# Shaping a nanobody against a mycobacterial secreted protein

The target is a secreted protein from the Mycobacteriaceae, or possibly one domain of it. The site spans several strands and their neighbouring loops.

Target sequence: MTGMGRITAALLATASTATLTLALAPAAEAAPHQVKYVISSDRDFLSQTLVLQNEPPSKSAYDTESSKYLVRNSTRIAPDAPFVVETTLNDPTQWAYVSASAAAKAVTGAPVFHCEVYVDGALATQADGETAVTCSLRQW

Starting nanobody: QLQLVESGGGLVQAGGSMRLSCAASGTIKSSAVGWHRQAPGKQRELVAKIFFSHTNYDDSVKGRFTISRDNTKNTVYLQMNSLKVEDTAVYYCAARRLGGSPEEYWGQGTQVTVSS

Predicted structure:
Amino acid sequence: MTGMGRITAALLATASTATLTLALAPAAEAAPHQVKYVISSDRDFLSQTLVLQNEPPSKSAYDTESSKYLVRNSTRIAPDAPFVVETTLNDPTQWAYVSASAAAKAVTGAPVFHCEVYVDGALATQADGETAVTCSLRQW
Amino acid sequence: QLQLVESGGGLVQAGGSMRLSCAASGTIKSSAVGWHRQAPGKQRELVAKIFFSHTNYDDSVKGRFTISRDNTKNTVYLQMNSLKVEDTAVYYCAARRLGGSPEEYWGQGTQVTVSS
């Protein structure tokens, strides 16, 4: 049983360099990043959110029908109920976007929102805003 | 079960300055923290609030009071300048934790007395 394990070590040394070069052939297919969007509020408000949740194949595809990719929600955001969406993006610096705005005006005072975007568990951007907030990694 | 302890109150002459501290028993970096005050015979009123980097002030204290937070010390401060007799009150800090219980946590209060 122990003698068979030693034969495989010698053969792997010469073949491993060739297989590593083949593994780089799909270099354009980078592993997707884990993206987490969080919006917090200091008050309880019905809010509208926009989230880049589904990655567009191109800017042209996004410009043609952005609602496929930039998902709108109407949801309660409150101190005890943050808004959280997790997704994957191949290029978060091209696409990552989240925003919130208060859906109704009639309540006592405006909410303050705080947003955060995490990429692979690391905080990438954050912002605060009264009545509305935007967090984006997009240059555009 | 967040505990809040105010300190720094006392007697001060009108026109003077005072700094209040609110020490929390745990992290407050994602909490909405406010300073409230209650003068004798009056309703408790919000004076200043901080949530992440956003601050908000009652009109009666704008330009004179500054709220700030030190997350490494779990402490919120109220710097009070150009104090007036009308600022005499018991000052309370209150905090609301994000993503948890809807309860607000309150300190016991610290007395601020402004003499003319």

The target's strands present S40, S41, V112, H114, E116, D128 and E130, and its loops add D42, P79 and D80. Numbering is sequential along each chain, with no antibody scheme.

The starting binder engages through CDR2 (K49 and F51 to H54) and CDR3 (R96, L98 and G99). Every mutation is in the binder, and each design is built on and compared with the current lead, the best design so far. All structures and changes in binding are computed predictions that no measurement has confirmed.

## CDR2 on the strands, CDR3 on the loop

Q: Does S53T with L98Y favour binding or disfavour it?

A: It is predicted to disfavour it. In the starting binder, S53 hydrogen-bonds to target D128, and L98 rests against target S40 and P79. The variant cannot be placed reliably on the target. Both replacements add bulk, so crowding is plausible at either position.

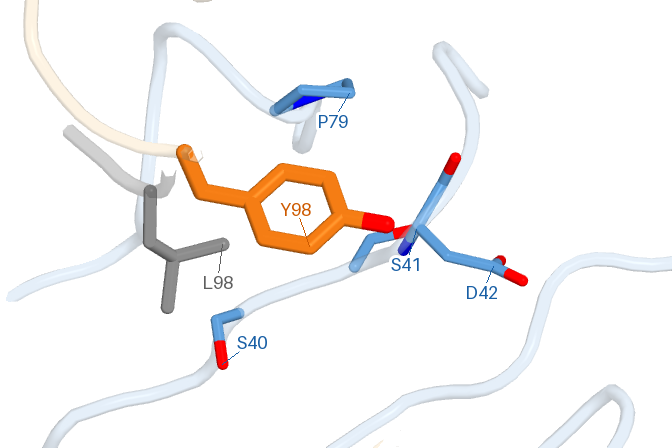
L98Y near target S40, D42 and P79, with the old side chain in gray, the new in orange and target residues in blue. Here and below, any dashes link polar atoms that lie close in one sampled model; a bond that most other predictions lack is treated as absent in the text.

Q: Is binding better after F51R and G100N, or not?

A: Not; it is predicted to be worse. Binder F51 lies across target S40, S41, D42 and V112, while G100 only grazes target D80. No dependable pose emerges. A flexible, charged arginine probably fills this patch less well than a flat ring, though G100N may contribute.

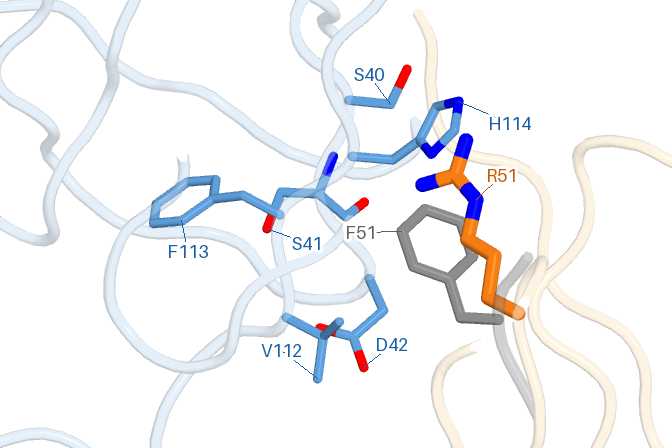
F51R, laid onto the lead's pose, near target S40, D42, V112 and H114.

Q: Is N56E with P102S favourable or unfavourable for binding?

A: Favourable in the prediction, and this becomes the current lead. Neither original residue has a steady target contact. Now S102 brushes target D80, and E56 sits near the like-charged target E130. Binder F52 gains contact with target S40, while G99 loses its backbone hydrogen bond to target P79. These mixed changes do not explain the gain.

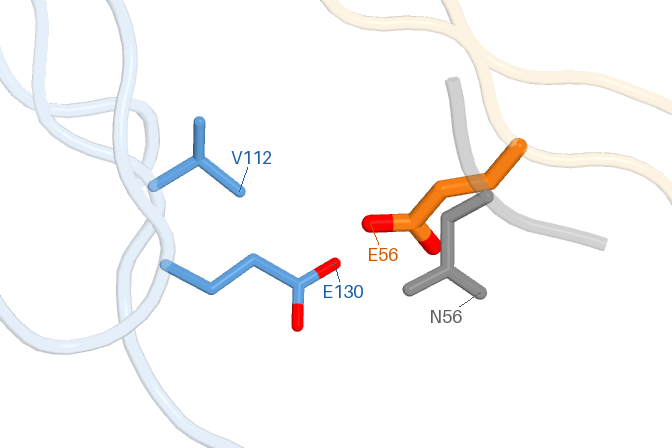
N56E beside target V112 and E130.

## The CDR2 rings and CDR3 contacts

Q: Does binding get worse or better with F52H and L98I?

A: Worse, the prediction suggests. In the current lead, F52 lies against target S40 and H114, and L98 against target D80. The variant's placement is uncertain. Histidine is more polar than phenylalanine, and isoleucine branches closer to the backbone than leucine, so either could disturb the fit.

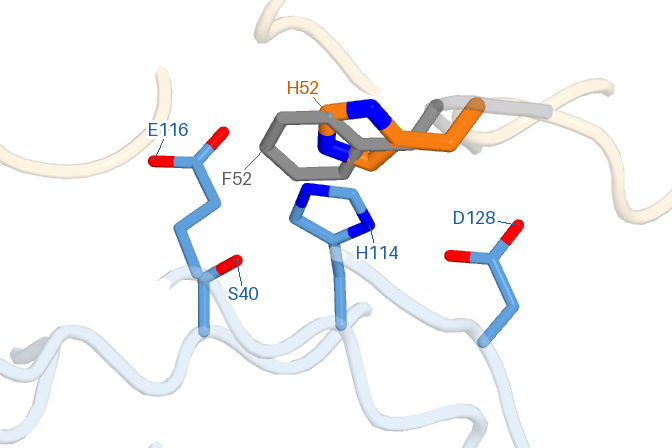
F52H among target S40, H114, E116 and D128.

Q: Do F52N and R96Y favour binding or disfavour it?

A: They strongly disfavour it, as modelled. Asparagine removes the ring that meets target S40 and H114, and tyrosine replaces the arginine lying on target P79. No convincing complex results. Lost nonpolar surface and a stiffer side chain against the proline are both possible causes.

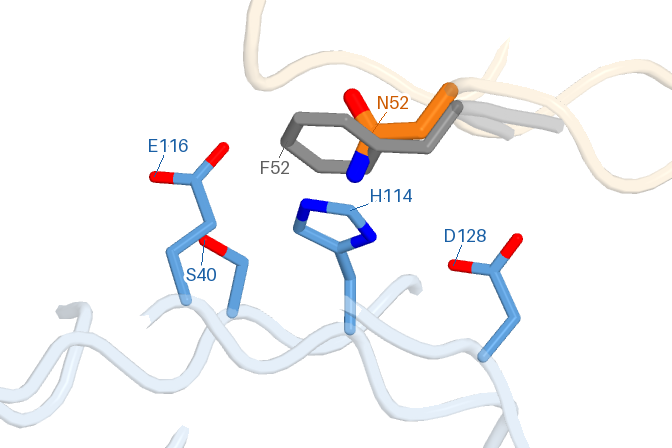
F52N, overlaid on the lead's pose, with target S40, H114, E116 and D128.

Q: Is binding better after F51W and E56R, or not?

A: Not; it is computed to be far worse, with no trustworthy pose. Arginine at binder position 56 would remove the like-charge pairing with target E130, but any benefit is hidden. Tryptophan may be too large for the space F51 occupies between target S40, D42 and V112, although neither mutation is tested alone.

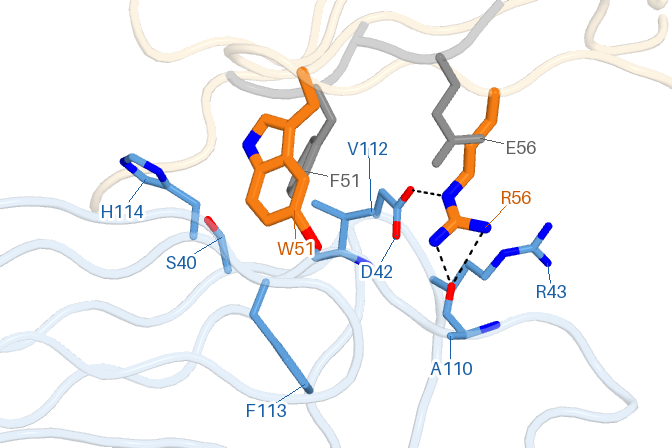
F51W and E56R with target S40, D42, R43, V112 and H114.

Q: Are H54M and G100E favourable or unfavourable for binding?

A: Very unfavourable, by prediction. The lead's H54 contacts target V112 and hydrogen-bonds to target E130, a bond methionine cannot donate. G100E also puts an acid near target D80. Either could hurt, but the new contacts cannot be read reliably.

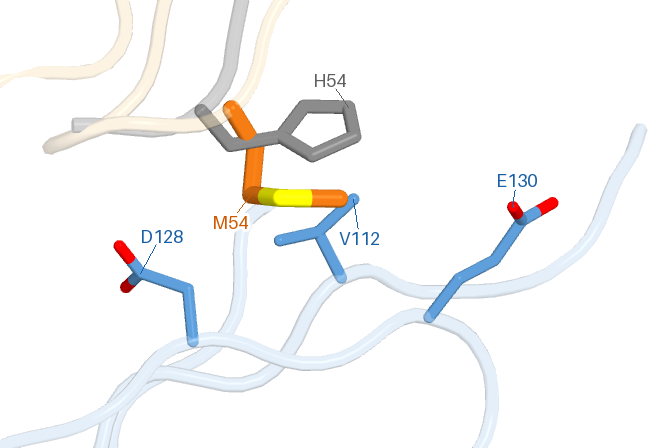
H54M beside target V112, D128 and E130.

Q: Can you tell whether binding gets worse or better with F52H and G100K?

A: Worse, most likely, according to the prediction. H52 keeps the contact with target H114 but loses target S40, while binder F51 also reaches H114. K100 only skims target D80, as glycine does, and forms no salt bridge. Both designs carrying F52H fall behind, which suggests that the less polar ring suits this spot.

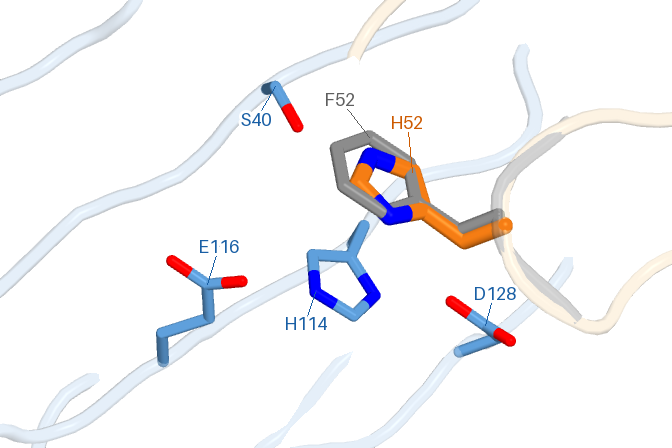
F52H with target S40, H114, E116 and D128.

## CDR1 and the strand face

Q: Does A32T with H54Y favour binding or disfavour it?

A: Neither, it seems: predicted binding is about the same, and the current lead stays. Y54 keeps histidine's contact with target V112 and hydrogen bond to E130, and also lies against D128 and E130. T32 touches target D42 more lightly than alanine does. Binder K29 gains a salt bridge to target E116, and E56 is no longer close to target E130. New contacts need not add up to a better design.

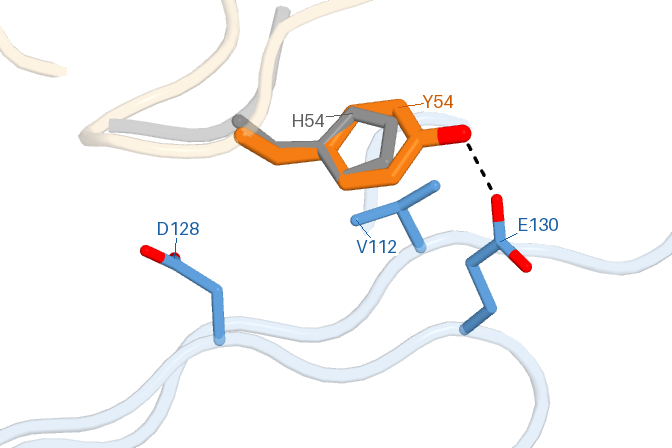
H54Y near target V112, D128 and E130.

Q: Is binding better after F52L and S53R, or not?

A: Not; it is expected to be worse, and the pose is unresolved. Arginine might seem a natural partner for target D128, but the small S53 already hydrogen-bonds there, and a long side chain may not fit. Leucine also gives up the flat ring against target S40 and H114.

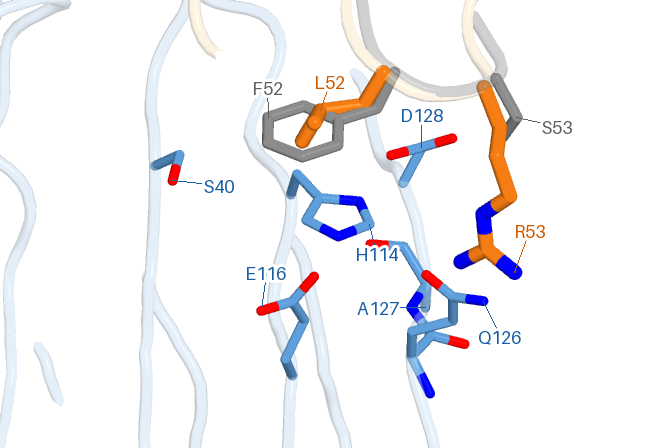
S53R and F52L, laid onto the lead's pose, near target S40, H114 and D128.

Q: Is F52N with L98Y favourable or unfavourable for binding?

A: Strongly unfavourable in the prediction. The lead sets F52 against target S40 and H114 and L98 against target D80, whereas the variant has no clear placement. Both designs with F52N fall far behind, consistent with a need for the ring, though each carries a second mutation.

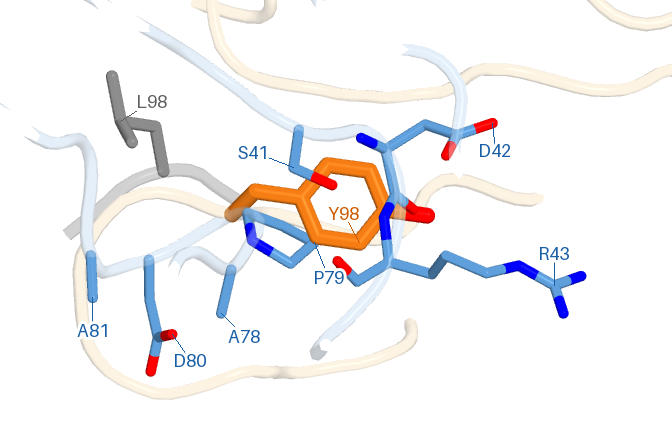
L98Y, overlaid on the lead's pose, near target D42, R43, P79 and D80.

Q: Does binding get worse or better with A32I and H54Y?

A: Better, the prediction suggests, and both mutations enter the current lead. I32 keeps alanine's contact with target D42 and extends to P79. Y54 stays on target V112, here without the hydrogen bond to E130. Binder F51 adds target H114, G99 regains its backbone bond to target P79, and S102 settles against target D80. Meanwhile, F52 leaves target S40, and E56 is no longer near target E130.

This design differs from the A32T and H54Y design only at position 32, so isoleucine accounts for the advantage over it. Its larger nonpolar side chain probably helps bridge the two target loops.

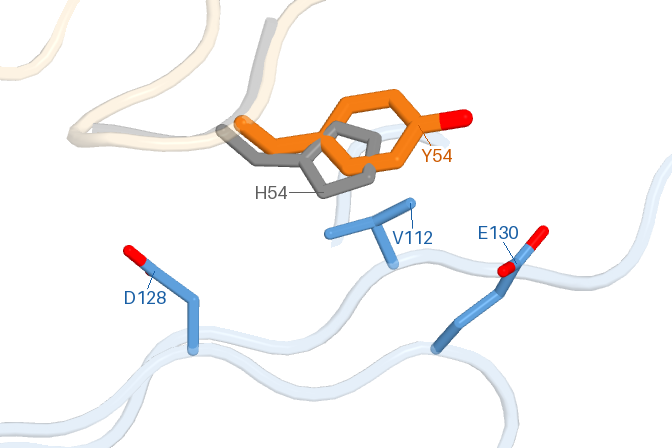
H54Y alongside target V112, D128 and E130.

Q: Do F51R and S53T favour binding or disfavour it?

A: They are predicted to disfavour it greatly, and no reliable pose remains. The lead's F51 now spans target S40, S41, D42, V112 and H114, while S53 bonds to target D128. Arginine may spoil that broad packing, and threonine's extra methyl may crowd the hydrogen bonding. Each also appears in an earlier design that fares poorly.

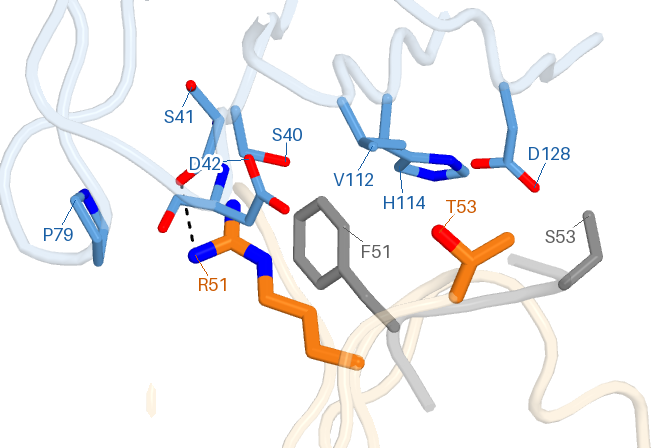
F51R and S53T with target S40, D42, V112, H114 and D128.

## Around the target's P79 loop and neighbouring strands

Q: Is binding better after E56T and R96H, or not?

A: Not; modelled binding is much worse. The lead's E56 has no steady target contact, whereas R96 lies on target P79. That makes the shorter histidine the likelier cause, but with paired mutations and an uncertain pose, this remains an inference.

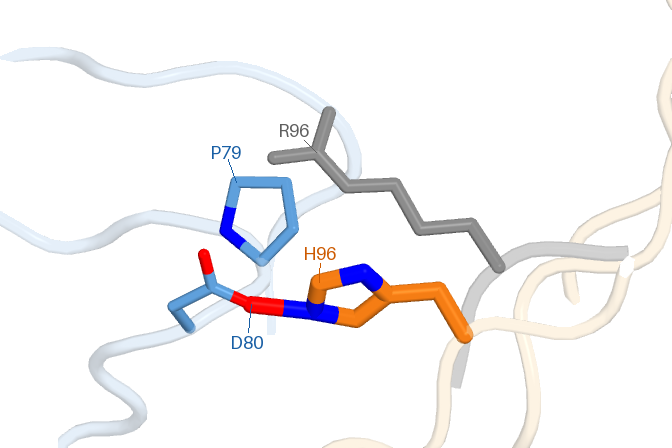
R96H beside target P79 and D80.

Q: Are R97P and G100V favourable or unfavourable for binding?

A: Favourable, as computed, and both pass into the current lead. Binder position 97 only brushes target P79 before and after, as position 100 does target D80, so contacts do not explain the gain. Adding proline and replacing glycine both restrict the backbone, which may help hold CDR3 in a suitable shape.

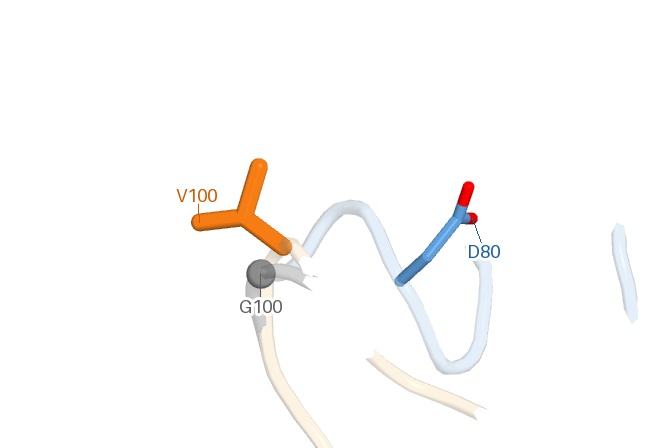
G100V next to target D80.

Q: Can you tell whether binding gets worse or better with L98K and G99R?

A: Much worse, by prediction. The lead's L98 rests on target P79, and G99 bonds to that proline backbone to backbone. The variant finds no convincing position, despite adding positive charge near target D80. Lysine may pack less well, and a side chain at position 99 may obstruct the backbone's close approach.

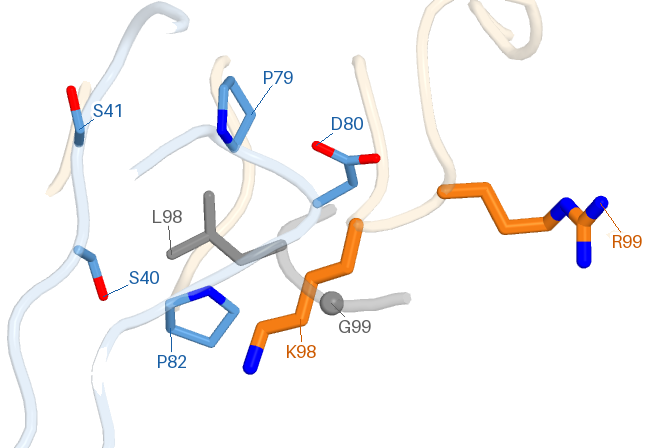
L98K and G99R near target S40, P79, D80 and P82.

Q: Does F51S with S53H favour binding or disfavour it?

A: It disfavours it sharply in the prediction, leaving the pose in doubt. Serine is probably too small to cover the patch from target S40 to H114 as F51 does. Histidine, conversely, may be too bulky to reproduce the hydrogen bonding of S53 to target D128.

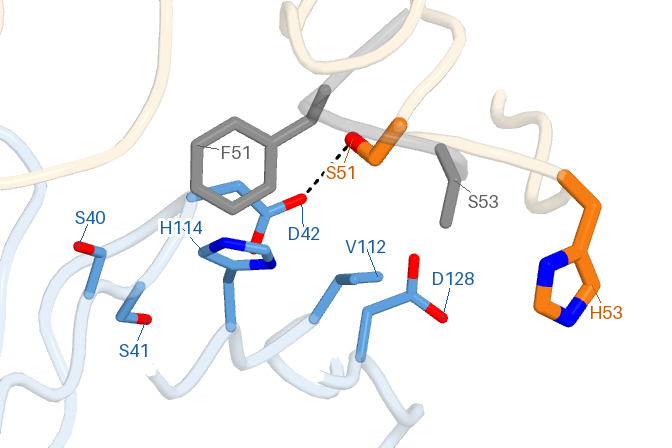
F51S and S53H among target S40, D42, V112, H114 and D128.

Q: Is binding better after P97D and G99W, or not?

A: Not; it is predicted to be far worse, with no dependable complex. The lead's P97 grazes target P79, and G99 hydrogen-bonds to it. Aspartate may loosen CDR3 or repel the nearby target D80, while tryptophan may block the backbone bond. Both designs that replace G99 suffer heavily, though neither isolates it.

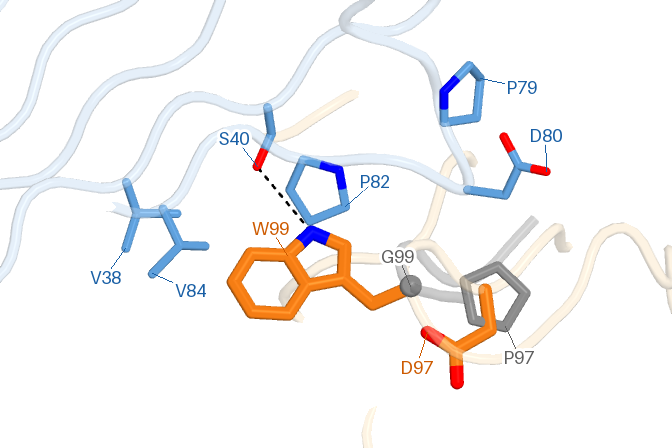
G99W and P97D near target V38, P79, D80, P82 and V84.

## The whole interface

The best design overall is the one that adds R97P and G100V to N56E, P102S, A32I and H54Y. Its predicted binding is far better than that of the start, and its interface is modelled with moderate confidence.

Final nanobody: QLQLVESGGGLVQAGGSMRLSCAASGTIKSSIVGWHRQAPGKQRELVAKIFFSYTEYDDSVKGRFTISRDNTKNTVYLQMNSLKVEDTAVYYCAARPLGVSSEEYWGQGTQVTVSS

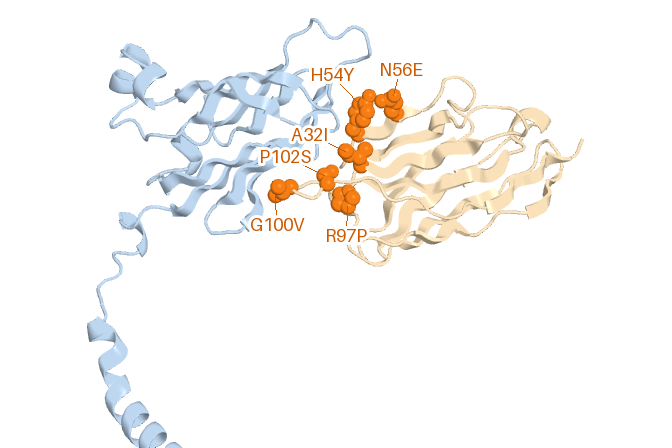
The final complex, with the target in pale blue, the binder in pale orange and side chains that differ from the start as orange spheres.

On the strands, the predictions favour phenylalanine at binder position 51, covering target S40 to D42, V112 and H114, and another at 52 against H114. They favour a small hydrogen-bonding serine at 53 for target D128. Position 54 accommodates a polar ring, and the final tyrosine meets target V112 and hydrogen-bonds to E130. Binder K49 forms a salt bridge with target D42 but is never varied.

At the loops, the predictions favour nonpolar isoleucine at binder position 32, R96 and L98 against target P79, and glycine at 99 for the backbone bond. Binder P97 and V100 are supported only as a pair, as are E56 and S102, the latter resting on target D80.

The predictions argue against resizing or adding polarity to the two phenylalanines, enlarging S53 or G99, and replacing R96 or L98, although all this evidence comes from paired mutations. Despite the site's many acids, no design that introduces lysine or arginine is predicted to bind better, so close fit appears to matter more than added positive charge.